Design review of a minibinder against glycine N-acyltransferase-like protein

The target was a glycine N-acyltransferase-like protein from Amniota.

Target sequence: MLVLSCSSKLLALEKILKNHFPESLKVYGAVMNINRGNPFQKEVVLDSWPDFKAIITRRQREAEADYLDHYTNAYAVFYKDVRAYQQLLEEQDVINWDQVFQIQGLQTELYDASRAVACSKQLDVKLASFKAVHFPPISSLPDSSFLYVNPALHLGKDLLLI

Starting binder sequence: MSRRERRRRRRRRRIEILLDLPDNLELLSAFLYYKFPPGWDKLRILAKARTREERREIREEVEEDFEEVDEEVDELLEQFEEQYEEIEEAIR

Co-folded model of the target and the binder:
């Protein structure tokens, strides 16, 4: 795994993630805040840079305060290759498996891929599915981004509780 | 009860729900960073809460922060409420 902390690399990552909306939206929200004072105390974990195939945003270890608070103990994910995502999940010290937590993502393979890894660790997984967020247009974005999520074209929207 | 009072009451409830959804708060803050920077600064204070009890302690400040936001934010708050309800049902 690689922890990405350089502000210029994080800015480049923001621009890349915008090209992958809506699938990258949860990760984008984390990265944007990490690069602007990191008020949510998160960090970016990747398989490689700049040619990453999987990203996980996680809470910094010093910020983990309540192992039962699965809403706070959440990981947002985005991947270009689901196998790279699974390999990243399986790496030592990427996920804190000794807590109740969520995995959040907008991609269709997320549940099956995450459950396979959780099952190998003898953990139960619950799925919550919902429509993807209708993210309104943000006219003040530097890249003139126009964010629409079409409900008829939405990929799977999964929340995993482990 | 007036239309304004009904809207304000709905928003307060949805903000209370948002306090239990730090990742959705994070996404909302990314939206507000460019559109409403004072709102983003206030959200940084909320992000320092690490437990549900700490989040409850700053609830009143959150409600005040969102009184001036526009309809687009109300749409996001509604969607986040729906997500919260689905999650709670799934873990029941």
């Amino acid at each position: 795994m690689l922890v990405l902390s350089c502000s210029s690399k994080l800015l480049a990552l923001e621009k890349i993630l915008k090209n992958h909306f809506p699938e990258s939206l949860k990760v984008y929200g984390a990265v944007m805040n990490i690069n602007r004072g990191n008020p949510f105390q998160k960090e970016v974990v990747l398989d490689s840079w700049p040619d990453f195939k999987a990203i996980i945003t996680r809470r910094q270890r010093e910020a983990e305060a309540d192992y039962l608070d699965h809403y706070t103990n959440a990981y947002a994910v985005f991947y270009k290759d689901v196998r790279a995502y699974q390999q990243l999940l399986e790496e030592q010290d990427v996920i804190n498996w000794d807590q109740v937590f969520q995995i959040q993502g907008l991609q269709t393979e997320l549940y099956d891929a995450s459950r396979a890894v959780a099952c190998s660790k003898q953990l139960d997984v619950k799925l919550a599915s919902f429509k993807a967020v209708h993210f309104p247009p943000i006219s003040s974005l530097p890249d003139s981004s126009f964010l629409y999520v079409n409900p008829a074209l939405h990929l799977g929207k999964d929340l995993l509780l482990i | 009860m007036s239309r304004r009072e009904r809207r304000r009451r709905r928003r307060r409830r949805r903000i209370e729900i948002l306090l239990d959804l730090p990742d959705n708060l994070e996404l909302l803050s990314a939206f507000l960073y460019y559109k409403f920077p004072p709102g983003w600064d206030k959200l940084r204070i909320l992000a320092k809460a690490r437990t549900r009890e700490e989040r409850r302690e700053i609830r009143e400040e959150v409600e005040e922060d969102f009184e001036e936001v526009d309809e687009e934010v109300d749409e996001l708050l509604e969607q986040f409420e729906e997500q919260y309800e689905e999650i709670e049902e799934a873990i029941r």

All structures and binding outcomes here were computed, and none was measured.

Round 1. Carrying D23Q, E26I and A90V, the binder formed a stronger predicted interaction than the starting design. In its second helix, D23 and E26 had both formed salt bridges with target K42. Q23 hydrogen-bonded to that lysine instead and added packing on target A74, while I26 laid a nonpolar side chain against target G29, A30 and F40. In the fifth helix, V90 extended the alanine's contact with target A128 to K126 and L127. Better packing may have outweighed the lost salt bridges, though no mutation could be credited alone. This design became the incumbent.

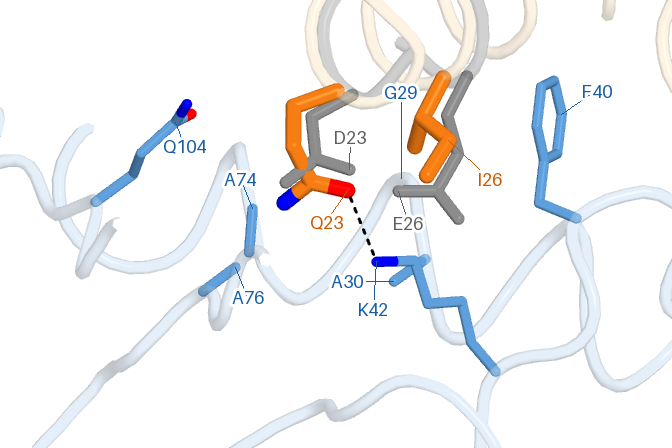
E26I and D23Q near target G29, A30, F40, K42 and Q104, with old side chains gray, new ones orange and target residues blue. The close-ups each come from a single predicted structure, whose polar contacts are dashed; some don't hold up in repeat predictions, and the text doesn't count them.

Round 2. Upon A30V in the binder, the complex was predicted to form more readily than with the incumbent. The alanine, in the second helix, had only grazed target G29 and M32, whereas valine packed against target Y28 and F135. Its extra methyl groups probably filled spare room beside those rings. The mutation was kept.

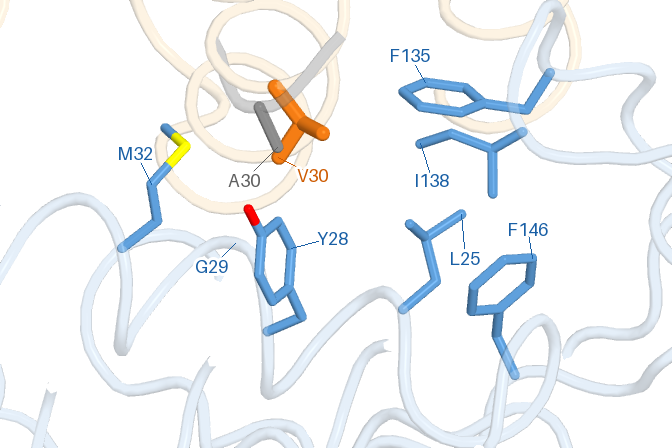
A30V among target Y28, G29, M32 and F135.

Round 3. Were the binder to carry R44K, Y84E and E86Q, its predicted affinity would fall far below the incumbent's. K44 rested on target P39 as the arginine had, but in the fifth helix E84 and Q86 kept little of the earlier packing on target Y71 and F130, respectively. Binder Q23 also lost its hydrogen bond to target K42. Trading an aromatic ring for a charge beside Y71 was a plausible cause, but was not isolated.

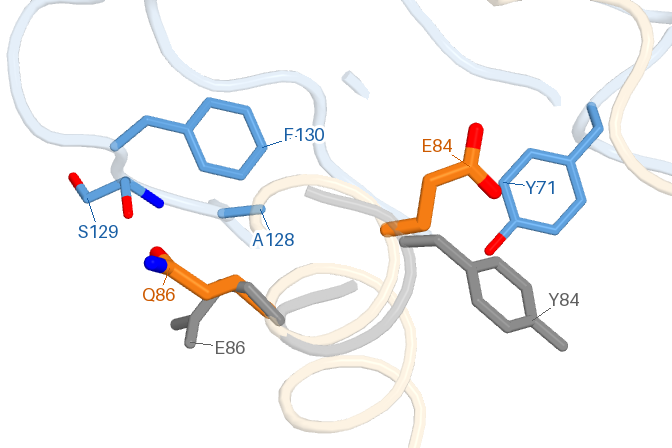
E86Q and Y84E beside target Y71, S129 and F130.

Round 4. L21A on the binder: predicted binding was down against the incumbent. From the loop before the second helix, leucine had packed on target Y71, which alanine could scarcely reach. The exposed ring seemed to need more cover than a methyl group could give.

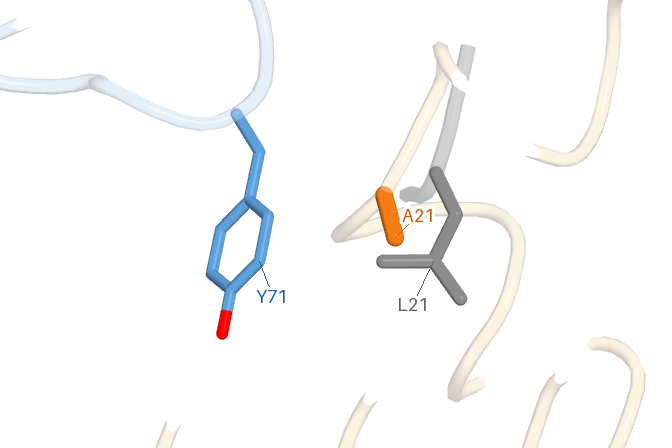
L21A beside target Y71.

Round 5. Carrying Q23R, F31Y and Y33V, all in its second helix, the binder formed a much weaker modelled interaction than the incumbent. R23 gained a salt bridge with target D158, but gave up the hydrogen bond to K42 and brought a positive charge close to K26. Y31 packed on target P136 in place of F135. V33 still met target M32 but lost the tyrosine's packing and hydrogen bond with R36. Any of these changes could have contributed.

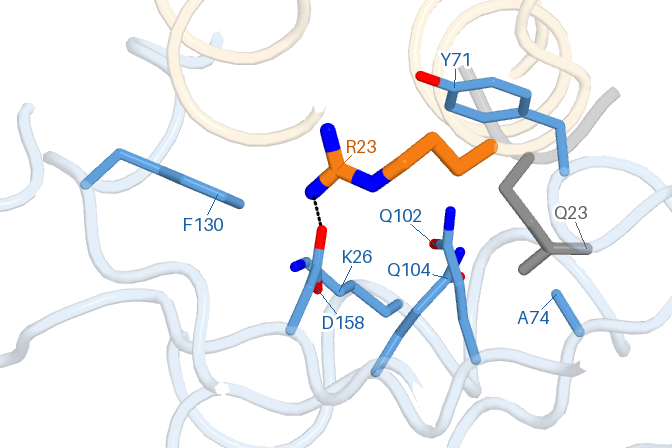
Q23R among target K26, Q104 and D158.

Round 6. Upon Q83V, the complex was expected to form less readily than with the incumbent. Glutamine had reached from the binder's fifth helix to target F130 and F146, while valine met only F130. A short side chain branched near the backbone may have fitted poorly here, and valine is also less favorable in a helix.

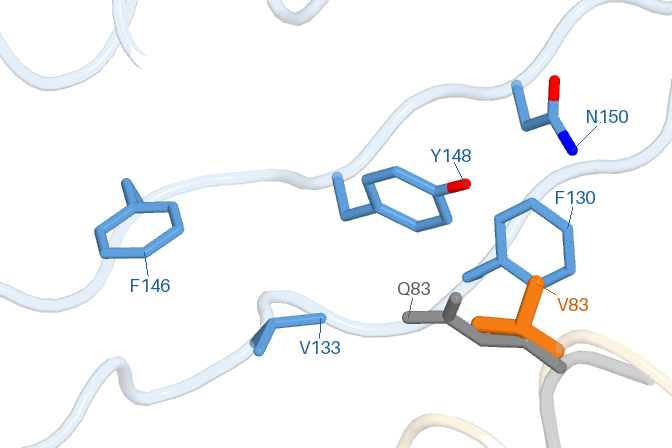
Q83V near target F130, V133 and F146.

Round 7. With L25M in the binder's second helix, predicted affinity rose above the incumbent's. Leucine and methionine both packed on target F40, so the contacts did not explain the gain, although a flexible, sulfur-bearing chain often sits well against an aromatic ring. Binder Q83 lost its contact with target F146, suggesting that this contact was dispensable. The L25M design became the incumbent.

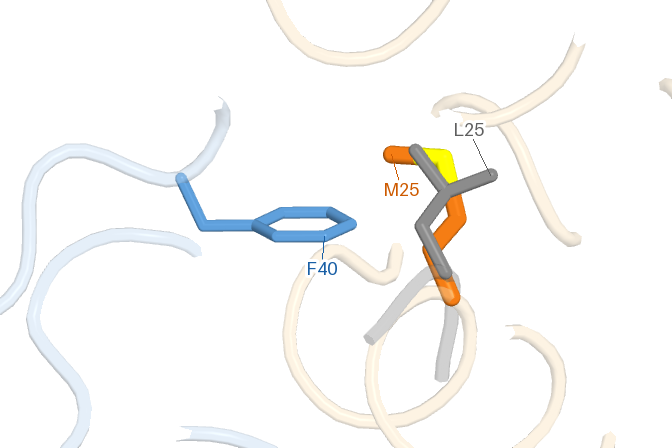
L25M against target F40.

Round 8. S29L on the binder: modelled binding was down against the incumbent. Serine, in the second helix, had hydrogen-bonded to target N33. Leucine gave that up to pack on target F40, and binder P22 and I26 also gained packing. The small polar partner for N33 was apparently worth more than the added nonpolar contact.

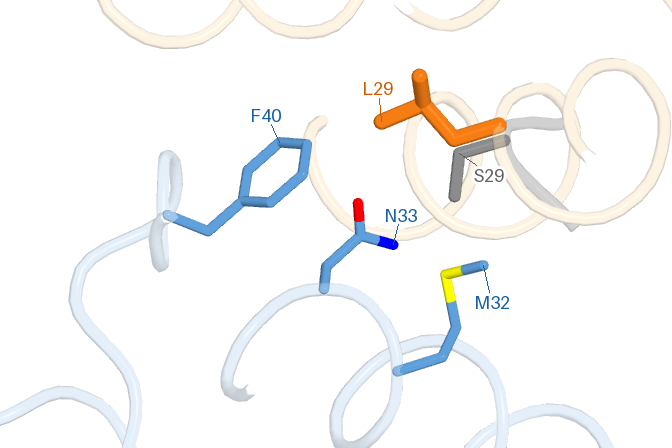
S29L near target M32, N33 and F40.

Round 9. Carrying S29L, L76V and I91V, the binder formed a far weaker predicted interaction than the incumbent. L29 again traded the hydrogen bond to target N33 for packing on F40. In the fifth helix, V76 no longer packed on target F135 and only brushed H134 and P136, while V91 drew back from H70. The loss exceeded that of S29L alone, which suggested a further cost from one or both shortened side chains.

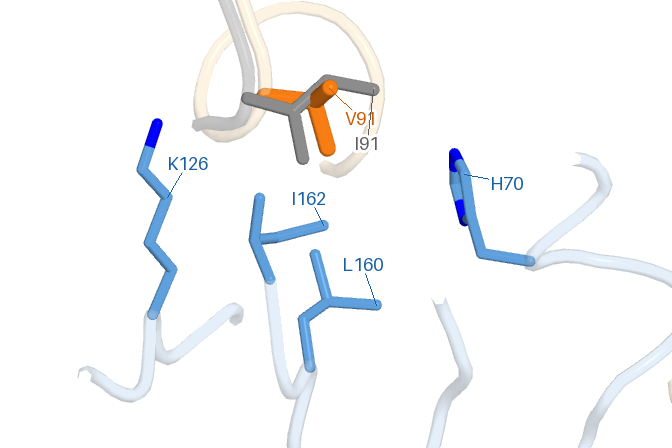
I91V near target H70 and K126.

Round 10. Upon K48G, the complex was predicted to form about as readily as with the incumbent, which stayed in place. The lysine, in the binder's third helix, had leaned on target P39, and glycine made no lasting contact. Binder R44 and A47 also covered that proline, which may have made the lysine redundant.

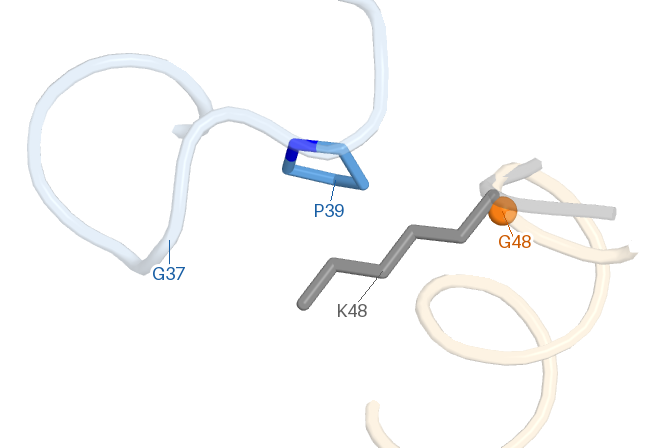
K48G near target G37 and P39.

Round 11. Were the binder to carry I91V alone, its expected affinity would hold roughly steady, so the incumbent was retained. Near the binder's C-terminus, isoleucine had packed on target H70, while valine only skimmed H70 and K126. That packing appeared to matter little. The extra loss in round 9 therefore more likely came from L76V or from the combination.

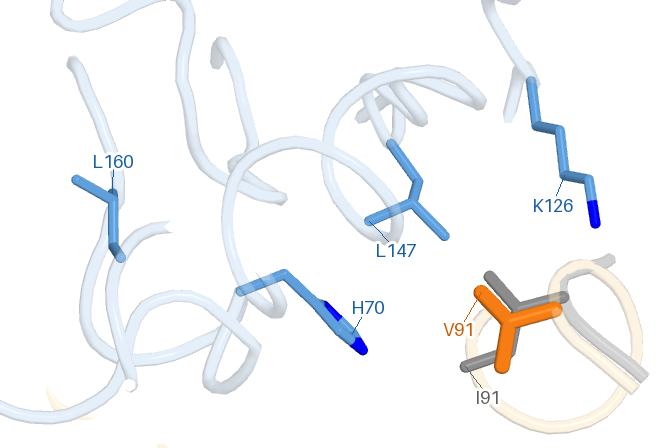
I91V, as a single mutation, beside target H70 and K126.

Round 12. Y84L on the binder: predicted binding was sharply down against the incumbent. Leucine still packed on target Y71 from the fifth helix, so the loss was not simply a missing contact. Tyrosine's broad, flat ring or its hydroxyl may have provided a fit that leucine could not, a reading also consistent with Y84E in round 3.

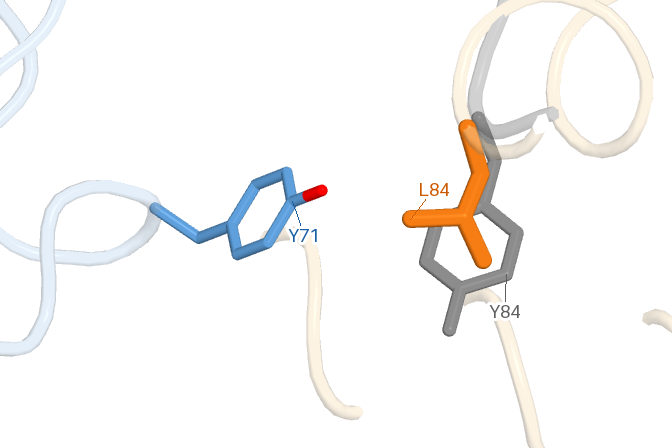
Y84L against target Y71.

Round 13. Carrying Y34M, E57R and F80L, the binder formed a weaker computed interaction than the incumbent. Y34, in the second helix, had hydrogen-bonded to target K18 and Y28. Methionine packed on target F21, Y28 and I138 but could not replace the hydroxyl's bonds. Binder positions 57 and 80 had no stable target contact before or after. Y34M was the most direct suspect, though the other mutations could have acted through the binder's fold.

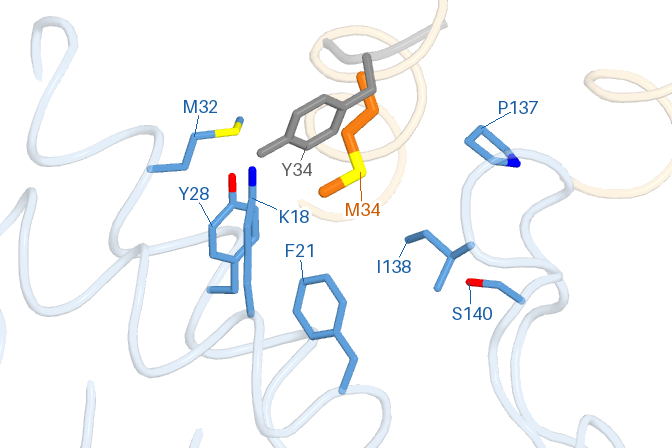
Y34M among target K18, F21, Y28 and I138.

Round 14. Upon E88I, the complex was predicted to form far less readily than with the incumbent. Glutamate in the fifth helix had hydrogen-bonded to target Y71, whereas isoleucine found no consistent partner, and the binder shifted on the target. Binder L21, P22 and Q23 lost contacts with target Y71, T72 and K42, respectively, and binder R50 came near the like charge of target R59. The glutamate's bond may have helped hold the binder in position.

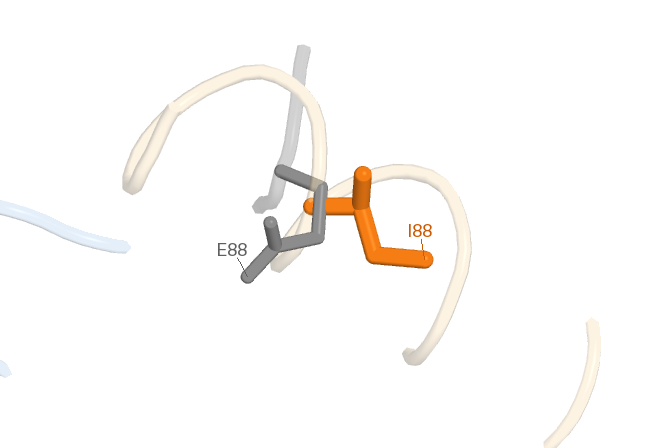
E88I with the old binder laid onto the new pose, where no target residue is close enough to be drawn.

Round 15. With Q83H, predicted affinity held about level with the incumbent's, and the mutation was not adopted. Histidine packed on target F130 as glutamine had. Set beside Q83V, this suggested that the binder position suited polar side chains with more reach than valine.

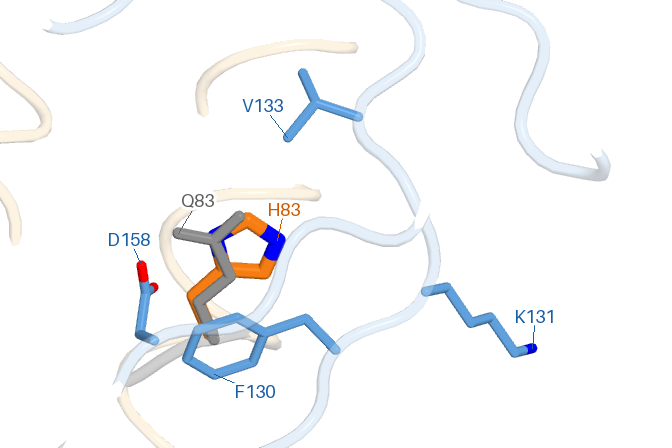
Q83H near target F130, K131 and V133.

Round 16. E88L on the binder: modelled binding was far down against the incumbent. Like isoleucine, leucine lost the hydrogen bond to target Y71 and made no lasting contact in its place. Binder Q23 and R50 also lost their hydrogen bonds to target K42 and Q41. Because leucine suits helices well, the missing carboxylate was a likelier explanation for both results at position 88 than a disturbed helix.

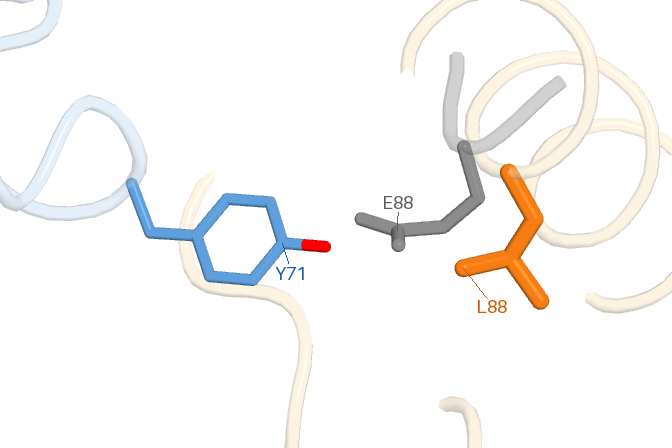
E88L beside target Y71.

Round 17. Carrying L21P, F31V and I87F, the binder formed a much weaker predicted interaction than the incumbent. P21 still met target Y71, and V31 kept target F135 but lost P136. In the fifth helix, F87 added target H70, Q102 and A128 to the isoleucine's contacts with Y71 and F130. Meanwhile, the binder's hydrogen bonds to target K42 and Q41 disappeared. The larger ring may have crowded the interface, but its effect could not be separated from the others.

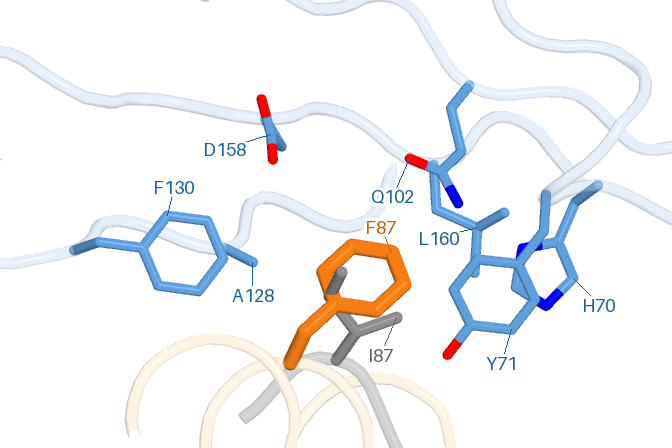
I87F among target H70, Y71, Q102, A128 and F130.

Round 18. Upon P22K, Y34F and Q83N, the complex was predicted to form far less readily than with the incumbent, and the binder could not be placed reliably. The mutations removed a proline that had packed on target Y71 and T72, took away the hydroxyl that had bonded to target K18 and Y28, and shortened the side chain facing target F130. With the placement uncertain, the new contacts could not be read or the loss assigned.

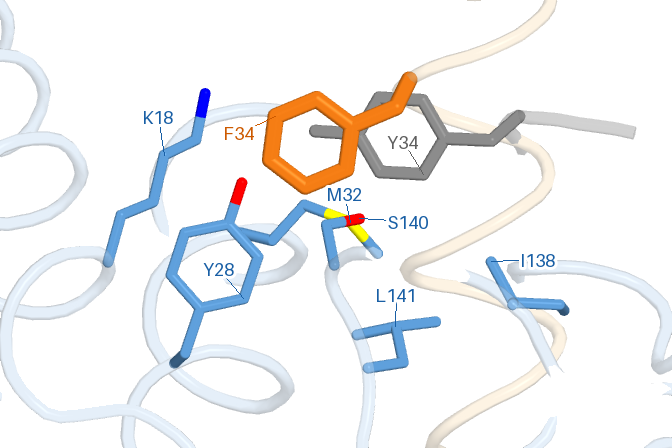
Y34F near target K18, Y28 and M32.

The best design overall came from round 7. It carried D23Q, L25M, E26I, A30V and A90V, had a confidently modelled interface, and was predicted to bind far better than the starting design.

Final binder sequence: MSRRERRRRRRRRRIEILLDLPQNMILLSVFLYYKFPPGWDKLRILAKARTREERREIREEVEEDFEEVDEEVDELLEQFEEQYEEIEEVIR

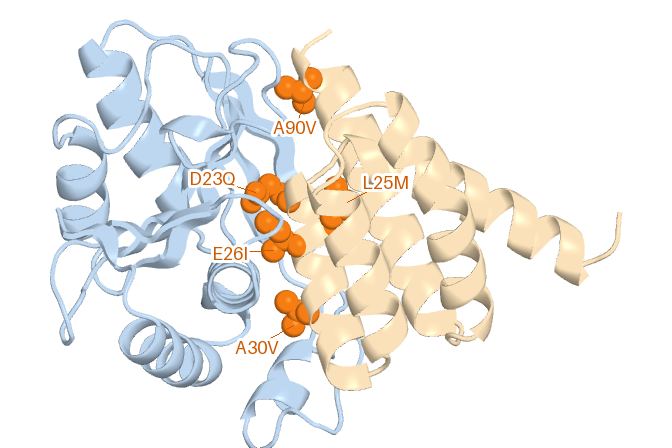
The whole final complex, with the target pale blue, the binder pale orange and the side chains that differ from the start as orange spheres.

The predictions favored a binder that covered the target's aromatic side chains while keeping specific hydrogen bonds. Target Y71 appeared the most demanding, calling for binder L21 and the ring of Y84 as packing partners and E88 as a hydrogen-bond partner. Along the second helix, methionine at 25 suited target F40, valine at 30 suited target Y28 and F135, and a small polar residue at 29 suited target N33. Binder position 83 accepted glutamine or histidine against target F130.

Support was less direct for Q23 bonding to target K42, nonpolar I26 and V90, Y34 bonding to target K18 and Y28, and F31 and L76 covering target F135, since these were only changed in groups. Binder positions 48 and 91 tolerated smaller residues. The predictions argued against shrinking L21, placing valine at 83, replacing the ring at 84, or exchanging the hydrogen bonds at 29 and 88 for nonpolar bulk.